Designing a minibinder for a phosphopantetheine-binding protein from Alphaproteobacteria

Target sequence: MDTVAPRIAKYIEEQFLVIFGEDFDVDTNLFEAGIMDSFGYVQLLGFLQSEFQLTLEDDEFLTNVMSSLRRMAVAASAKLVQQQER

Starting design, the first template: MKEEEIIEEFKKIDKKYYEEVKKLMKEKGLSVKEARKKLRKKEFKKQKKIAKEIFGDLSEEELDKIILYYVVKAVKEVFKEDKSGEFAKVFNQ

Computed backbone of the complex, before any changes:
């Protein structure tokens, strides 16, 4: 759980050429702050699925507002718990 | 407005953004990541503008949700239609 957010942050830094703590924090709206573009968001969703071995359904995942690192980490953590209970 | 029409509006933004990224890479000798970094806030402003025009004034959370929904739908369709791989060459680096 606590290791999810740092792994997502590292991906954002490397792919979008930004620095956690300088350009964004856990609550920054990544689109509005200009941290990522539309293609970057789709890449990030793919990263979440591959990195955490998640099965994500479009409707369920898209209905959550995943505009920040914190929200992405919470959503990914919740999915990991759900998958472990199956 | 029908969902398909809304998706087409977001796809137009995606395709124009792709052309702008290629142009900036060529003119400035930038990597794709550097060119995207310079242009991505402008892309979001266009997406936010069209979402507000279609759906009216919503809370920030509701607006983010709608924008993200159509962002994903539009990008996936652009890649699905990308028979030459031109979009993939730019955005899968």
């Amino acid at each position: 759980m606590d290791t999810v957010a740092p792994r997502i942050a590292k991906y954002i830094e490397e792919q979008f050429l930004v620095i956690f703590g300088e350009d964004f924090d856990v609550d920054t709206n990544l689109f509005e702050a200009g941290i990522m573009d539309s293609f970057g968001y789709v890449q990030l969703l793919g990263f979440l699925q591959s990195e955490f071995q998640l099965t994500l359904e479009d409707d369920e995942f898209l209905t959550n507002v995943m505009s920040s690192l914190r929200r992405m980490a919470v959503a990914a953590s919740a999915k990991l718990v759900q998958q472990q209970e199956r | 407005m029908k969902e398909e029409e809304i998706i087409e509006e977001f796809k137009k933004i995606d395709k124009k953004y792709y052309e702008e990224v290629k142009k900036l890479m060529k003119e400035k000798g930038l990597s794709v990541k550097e060119a995207r970094k310079k242009l991505r806030k402008k892309e979001f402003k266009k997406q936010k503008k069209i979402a507000k025009e279609i759906f009216g004034d919503l809370s920030e959370e509701e607006l983010d949700k709608i924008i993200l929904y159509y962002v994903v739908k539009a990008v996936k369709e652009v890649f699905k239609e990308d028979k030459s791989g031109e979009f993939a060459k730019v955005f899968n680096q």

All structures and binding outcomes here are computational predictions, and none comes from an assay.

1. Q: Up, down or flat: predicted binding after D14E+R36H? A: Down, by a lot, so the template stays. In the binder's second helix, Arg36 forms a salt bridge with target Asp37 and a hydrogen bond with target Gln43. His36, shorter and mostly uncharged, only rests against target Phe39, while Glu14 in the first helix nearly loses touch with that ring. The missing charge pair is a plausible cause, though the two substitutions are not separated here.

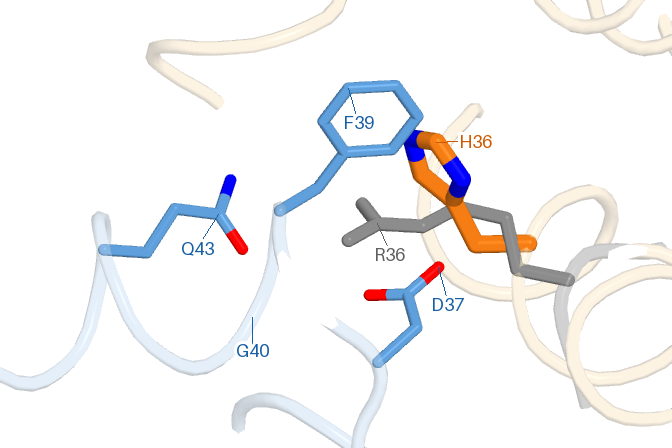
R36H beside target Asp37, Phe39, Gly40 and Gln43, with the old side chain gray, the new one orange and the target's residues blue. The close-ups each come from a single predicted structure, whose polar contacts are dashed; a bond that most other predictions lack is treated as absent in the text.

2. Q: Claim: the F79Y variant is a better predicted binder than the template. Agree or disagree? A: Disagree; it's about equal, and is not kept. Both rings at this position in the binder's third helix lie against target Phe39, and the added hydroxyl finds no partner on the target.

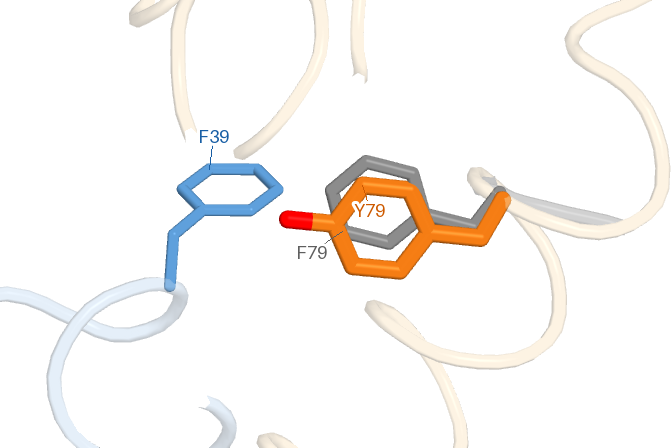
F79Y beside target Phe39.

3. Q: Would Y69K be a gain or a loss for predicted binding? A: Neither one, so the template stands. Tyr69, in the binder's third helix, leans on target Leu62, whereas Lys69 makes no lasting contact. That hydrophobic contact therefore seems dispensable.

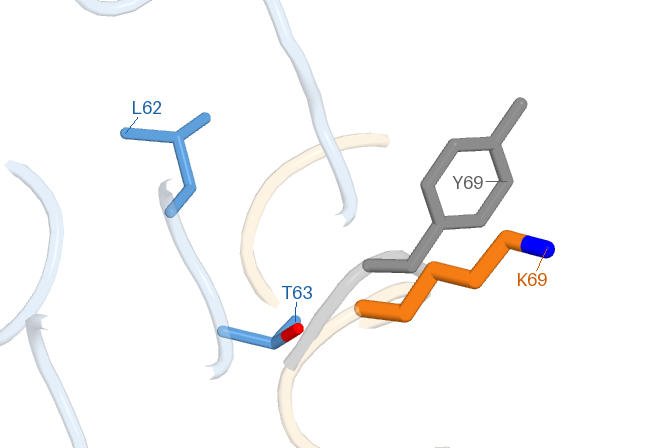
Y69K beside target Leu62 and Thr63.

4. Q: How would E43Q+V75S change the binder's modelled engagement with the target? A: It leaves engagement about the same, and neither substitution is adopted. Binder Gln43 repeats Glu43's hydrogen bonds to the side chain and backbone of target Ser38, which need no charge. Binder Ser75 gives up valine's contact with target Val42 but hydrogen-bonds to the Ser38 backbone, perhaps an even trade.

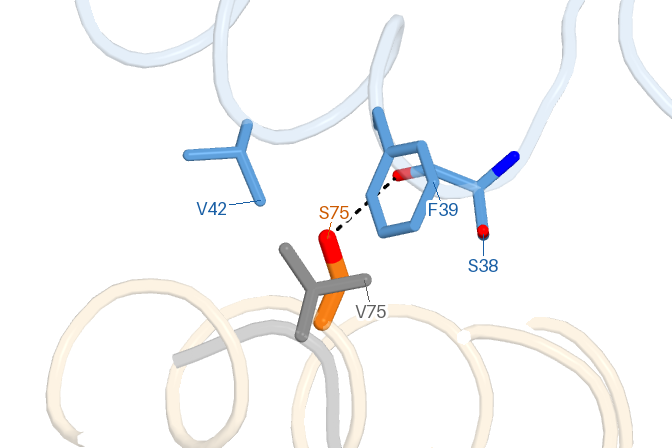
V75S beside target Ser38, Phe39 and Val42.

5. Q: Does R40A improve predicted binding? A: No, it's roughly neutral, and the template is unchanged. From the binder's second helix, Arg40 hydrogen-bonds to the backbone of target Phe16, Gly34 and Ile35. Ala40 merely touches target Gly34 and Asp37. Those bonds may only repay the cost of immobilizing a long side chain and stripping away its water.

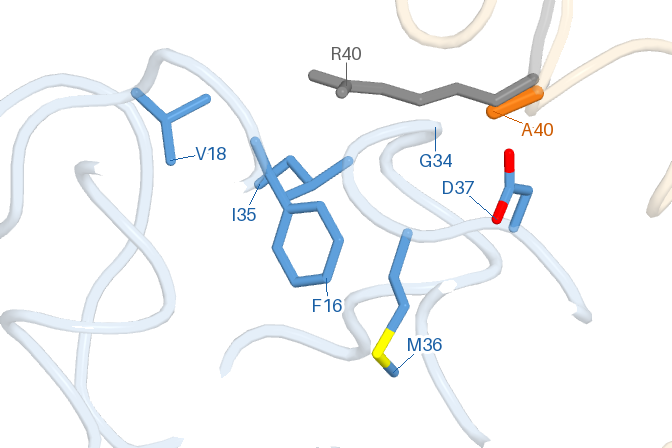
R40A beside target Phe16 and the stretch from Gly34 to Asp37.

6. Q: Up, down or flat: predicted binding after D14E+F79W? A: Flat, so both are set aside. Binder Glu14 trades contact with target Phe39 for a hydrogen bond to target Ser38, and the larger Trp79 reaches target Val42 as well as Phe39. Since D14E is tolerated here, R36H becomes the likelier cause of the drop in trial 1.

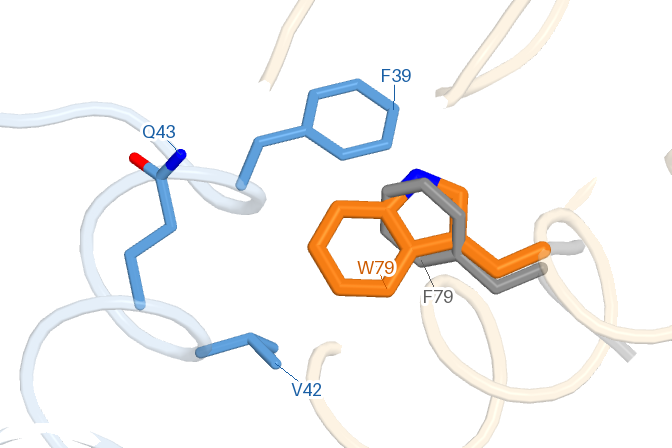
F79W beside target Phe39, Val42 and Gln43.

7. Q: Claim: Y17F+F44W gives a better predicted binder than the template. Agree or disagree? A: Agree, it is predicted to bind better and becomes the template. Trp44, in the binder's second helix, keeps phenylalanine's packing against target Phe31 and Glu32 and adds a hydrogen bond to Glu32, as an indole NH can. In the first helix, Phe17 still touches target Asp37 but loses tyrosine's hydrogen bond to it. The tryptophan is an appealing explanation, but neither substitution is tested alone.

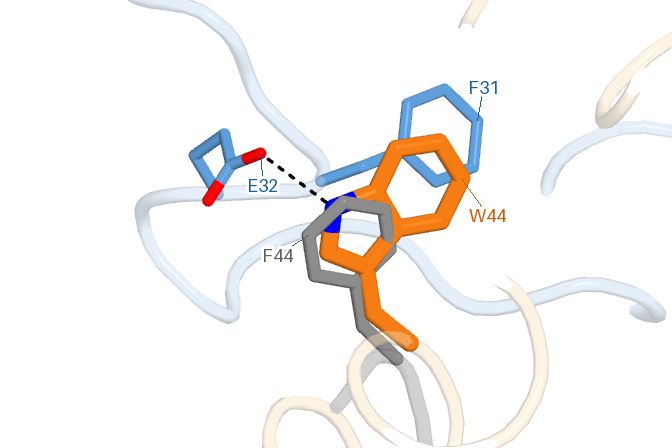
F44W beside target Phe31 and Glu32.

8. Q: Would F17W+Q47I+E61M+K65I be a gain or a loss for predicted binding? A: A loss, so the template stays. Binder Trp17 touches target Asp37 as before, but Ile47 cannot make glutamine's hydrogen bond to target Ser38, and Met61 forfeits the salt bridge to target Arg71. Binder Ile65 keeps target Thr63 but loses Leu62 and Val65. The hydrogen bond from binder Trp44 also goes. Several losses may add up, as the new hydrophobic side chains find no fresh packing.

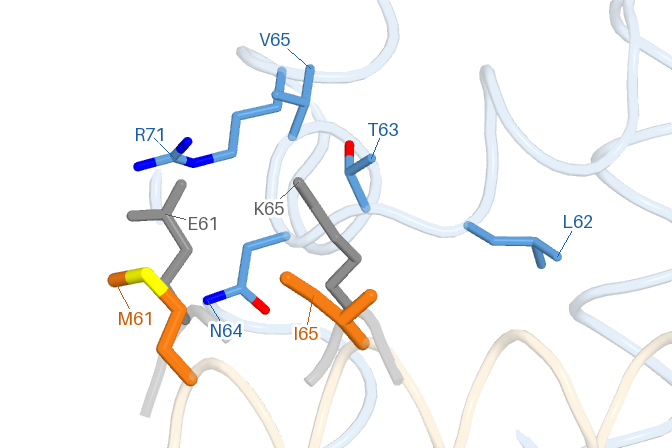
K65I and E61M beside target Leu62, Thr63, Asn64, Val65 and Arg71.

9. Q: How would K33S+W44Q change modelled engagement? A: It weakens engagement, and the pair is dropped. Binder Lys33 hydrogen-bonds to the backbone of target Glu14 and lies along Gln15 and Leu17; the short Ser33 bonds to the Gln15 backbone instead and still touches Leu17. Binder Gln44 replaces tryptophan's packing and its bond to target Glu32 with a hydrogen bond to the target Phe31 backbone. Polar contacts probably fail to compensate for the smaller buried surface.

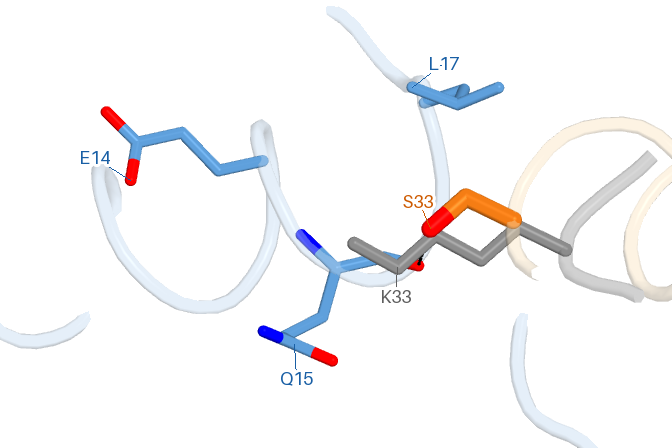
K33S beside target Glu14, Gln15 and Leu17.

10. Q: Does D14A+R40A+Y69K+V71A improve predicted binding? A: Yes, and all four enter the template. Binder Ala14 settles against target Phe39, where Asp14 only grazed Ser38. Ala40 again sheds arginine's backbone hydrogen bonds, Lys69 this time keeps contact with target Leu62, and Ala71 largely withdraws from target Ser38. R40A and Y69K were each neutral in the starting design, so the gain may come from the other two or from the combination. Removing a carboxylate near an aromatic ring and an acidic surface could help, but the contacts do not settle it.

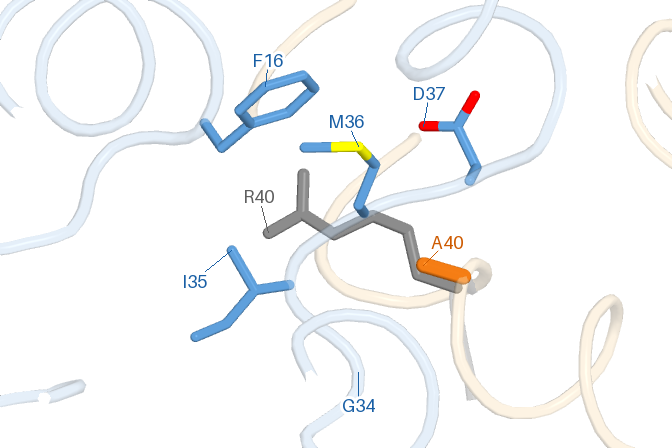
R40A beside target Phe16, Gly34, Ile35, Met36 and Asp37.

11. Q: Up, down or flat: predicted binding after F87I? A: Up, and this is the new template. Phe87, in the binder's fourth helix, has no stable target contact in the preceding template, while Ile87 packs against target Phe39. Binder Val78 also reaches that ring, and binder Asn92 gains a hydrogen bond to target Gln43. The smaller, branched side chain probably lets this end of the binder fit more closely.

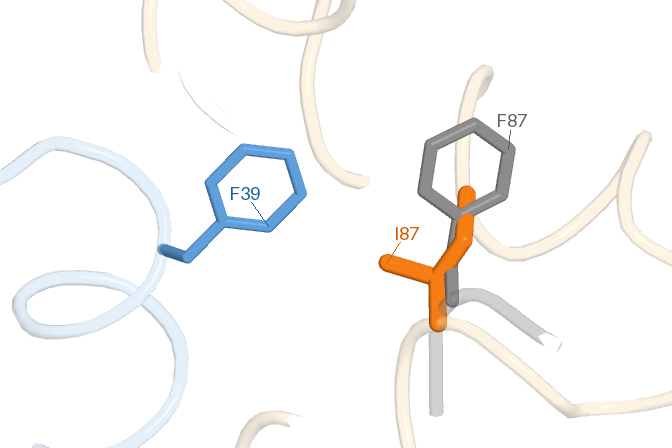
F87I beside target Phe39.

12. Q: Claim: R36M+E60Q+D64R+F91L gives a better predicted binder than the template. Agree or disagree? A: Disagree; it is predicted to bind far worse and is discarded. Binder Gln60 removes a like-charge clash with target Glu32, Arg64 turns another into a salt bridge, and Leu91 still touches target Phe39. However, Met36 loses the bonds to target Asp37 and Gln43, Arg64 lacks aspartate's hydrogen bond to target Asn29, and Leu91 loses a backbone bond to Gln43. As in trial 1, losing Arg36 is the main suspect.

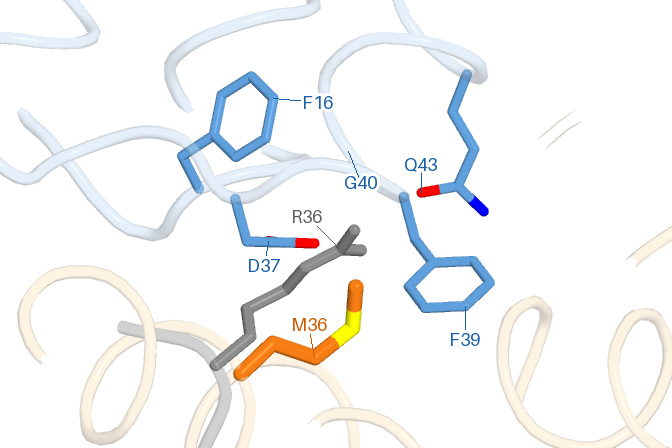
R36M beside target Phe16, Asp37, Phe39, Gly40 and Gln43.

13. Q: Would A40S+E61L be a gain or a loss for predicted binding? A: Neither one, and the template holds. Binder Ser40 adds a hydrogen bond to the backbone of target Gly34. Binder Leu61 exchanges the salt bridge with target Arg71 for packing against target Val65. That bridge appears replaceable, so it may not explain trial 8 by itself.

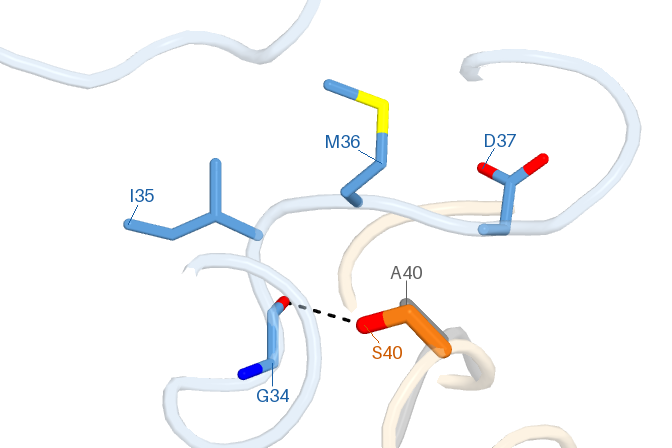
A40S beside target Gly34, Ile35, Met36 and Asp37.

14. Q: How would R36W change modelled engagement? A: It weakens engagement greatly, so Arg36 stays. Binder Trp36 spreads across target Phe16, Asp37, Phe39, Gly40 and Gln43, and even hydrogen-bonds to Asp37. Yet the salt bridge and the hydrogen bond to Gln43 are gone. This lone substitution isolates the position and suggests that broad packing cannot replace arginine's charge and hydrogen bonding.

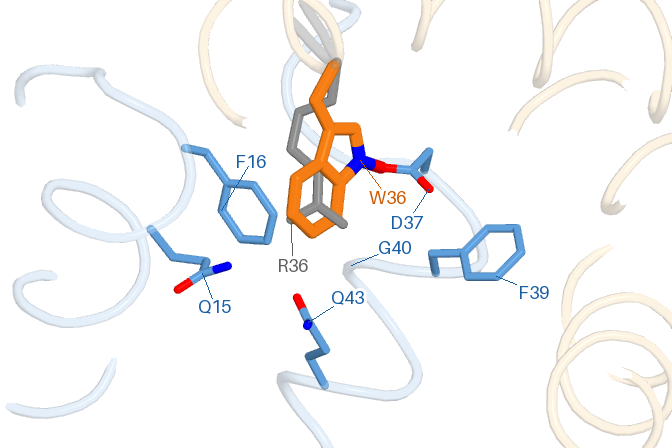
R36W beside target Phe16, Asp37, Phe39, Gly40 and Gln43.

15. Q: Does F79H improve predicted binding? A: No, it's roughly neutral, and Phe79 remains. Binder His79 lies against target Phe39 like the other rings tried there, so the kind of ring seems to matter little.

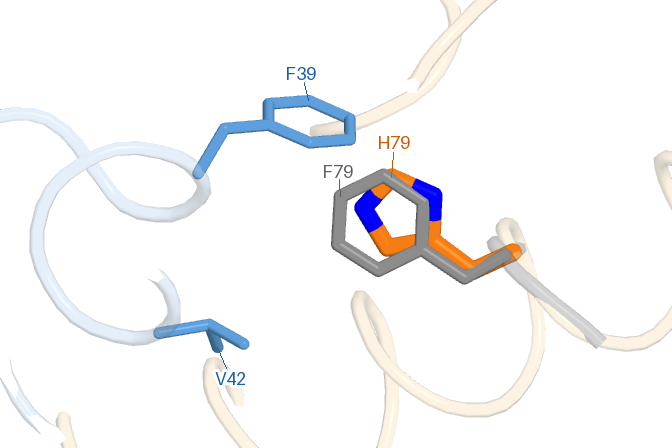
F79H beside target Phe39 and Val42.

16. Q: Up, down or flat: predicted binding after E34L+L68A+K69Y+V72E? A: Down, so none is kept. Binder residue 34 only brushes target Leu17 either way, and Tyr69 touches target Leu62 as lysine does. Ala68 keeps target Tyr41 but loses Phe31, and Glu72 puts a charge against hydrophobic target Tyr41, Val42 and Leu45. Binder Trp44 and Lys48 also lose their bonds to target Glu32. Thinner packing and a partly buried carboxylate are likely causes.

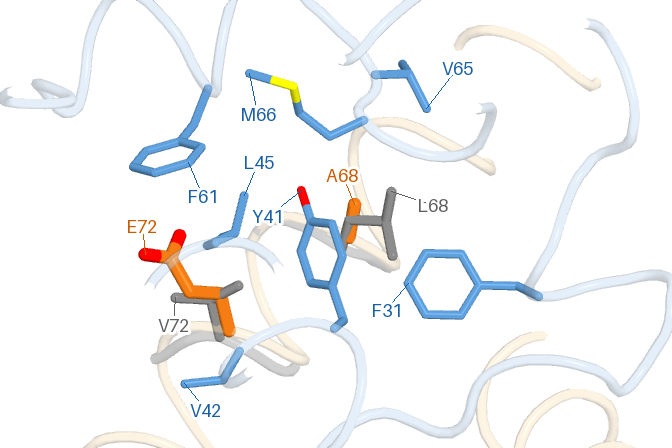
V72E and L68A beside target Phe31, Tyr41, Val42 and Leu45.

The best design comes from trial 11. It carries D14A+Y17F+R40A+F44W+Y69K+V71A+F87I and is predicted to bind far better than the starting design, with a confidently modelled interface.

Final sequence: MKEEEIIEEFKKIAKKFYEEVKKLMKEKGLSVKEARKKLAKKEWKKQKKIAKEIFGDLSEEELDKIILKYAVKAVKEVFKEDKSGEIAKVFNQ

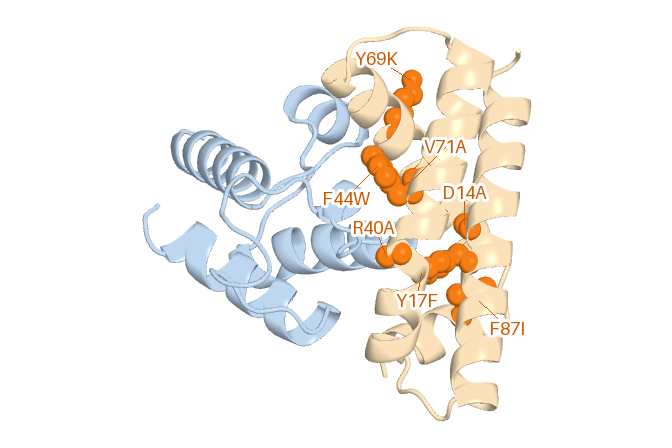
The final complex, with the target pale blue, the binder pale orange and the side chains that differ from the start as orange spheres.

Above all, the predictions favor arginine at binder position 36, paired with target Asp37 and Gln43; every variant without it fares far worse. They also favor a nonpolar enclosure for target Phe39, formed by binder Ala14, Phe17, Val75, Phe79, Ile87 and Phe91, with the clearest evidence for isoleucine at 87. On evidence from combined substitutions, they favor binder Trp44 against target Phe31 and Glu32, Lys33 along target Glu14 to Leu17, and hydrophobic Leu68 and Val72 around target Tyr41.

Binder positions 40 and 69 tolerate quite different side chains, and 79 accepts every ring tried. The changes to avoid, by these predictions, are removing Arg36, shrinking Trp44 or Leu68, placing a charge at 72, and replacing polar contacts with hydrophobic side chains that have nothing new to pack against.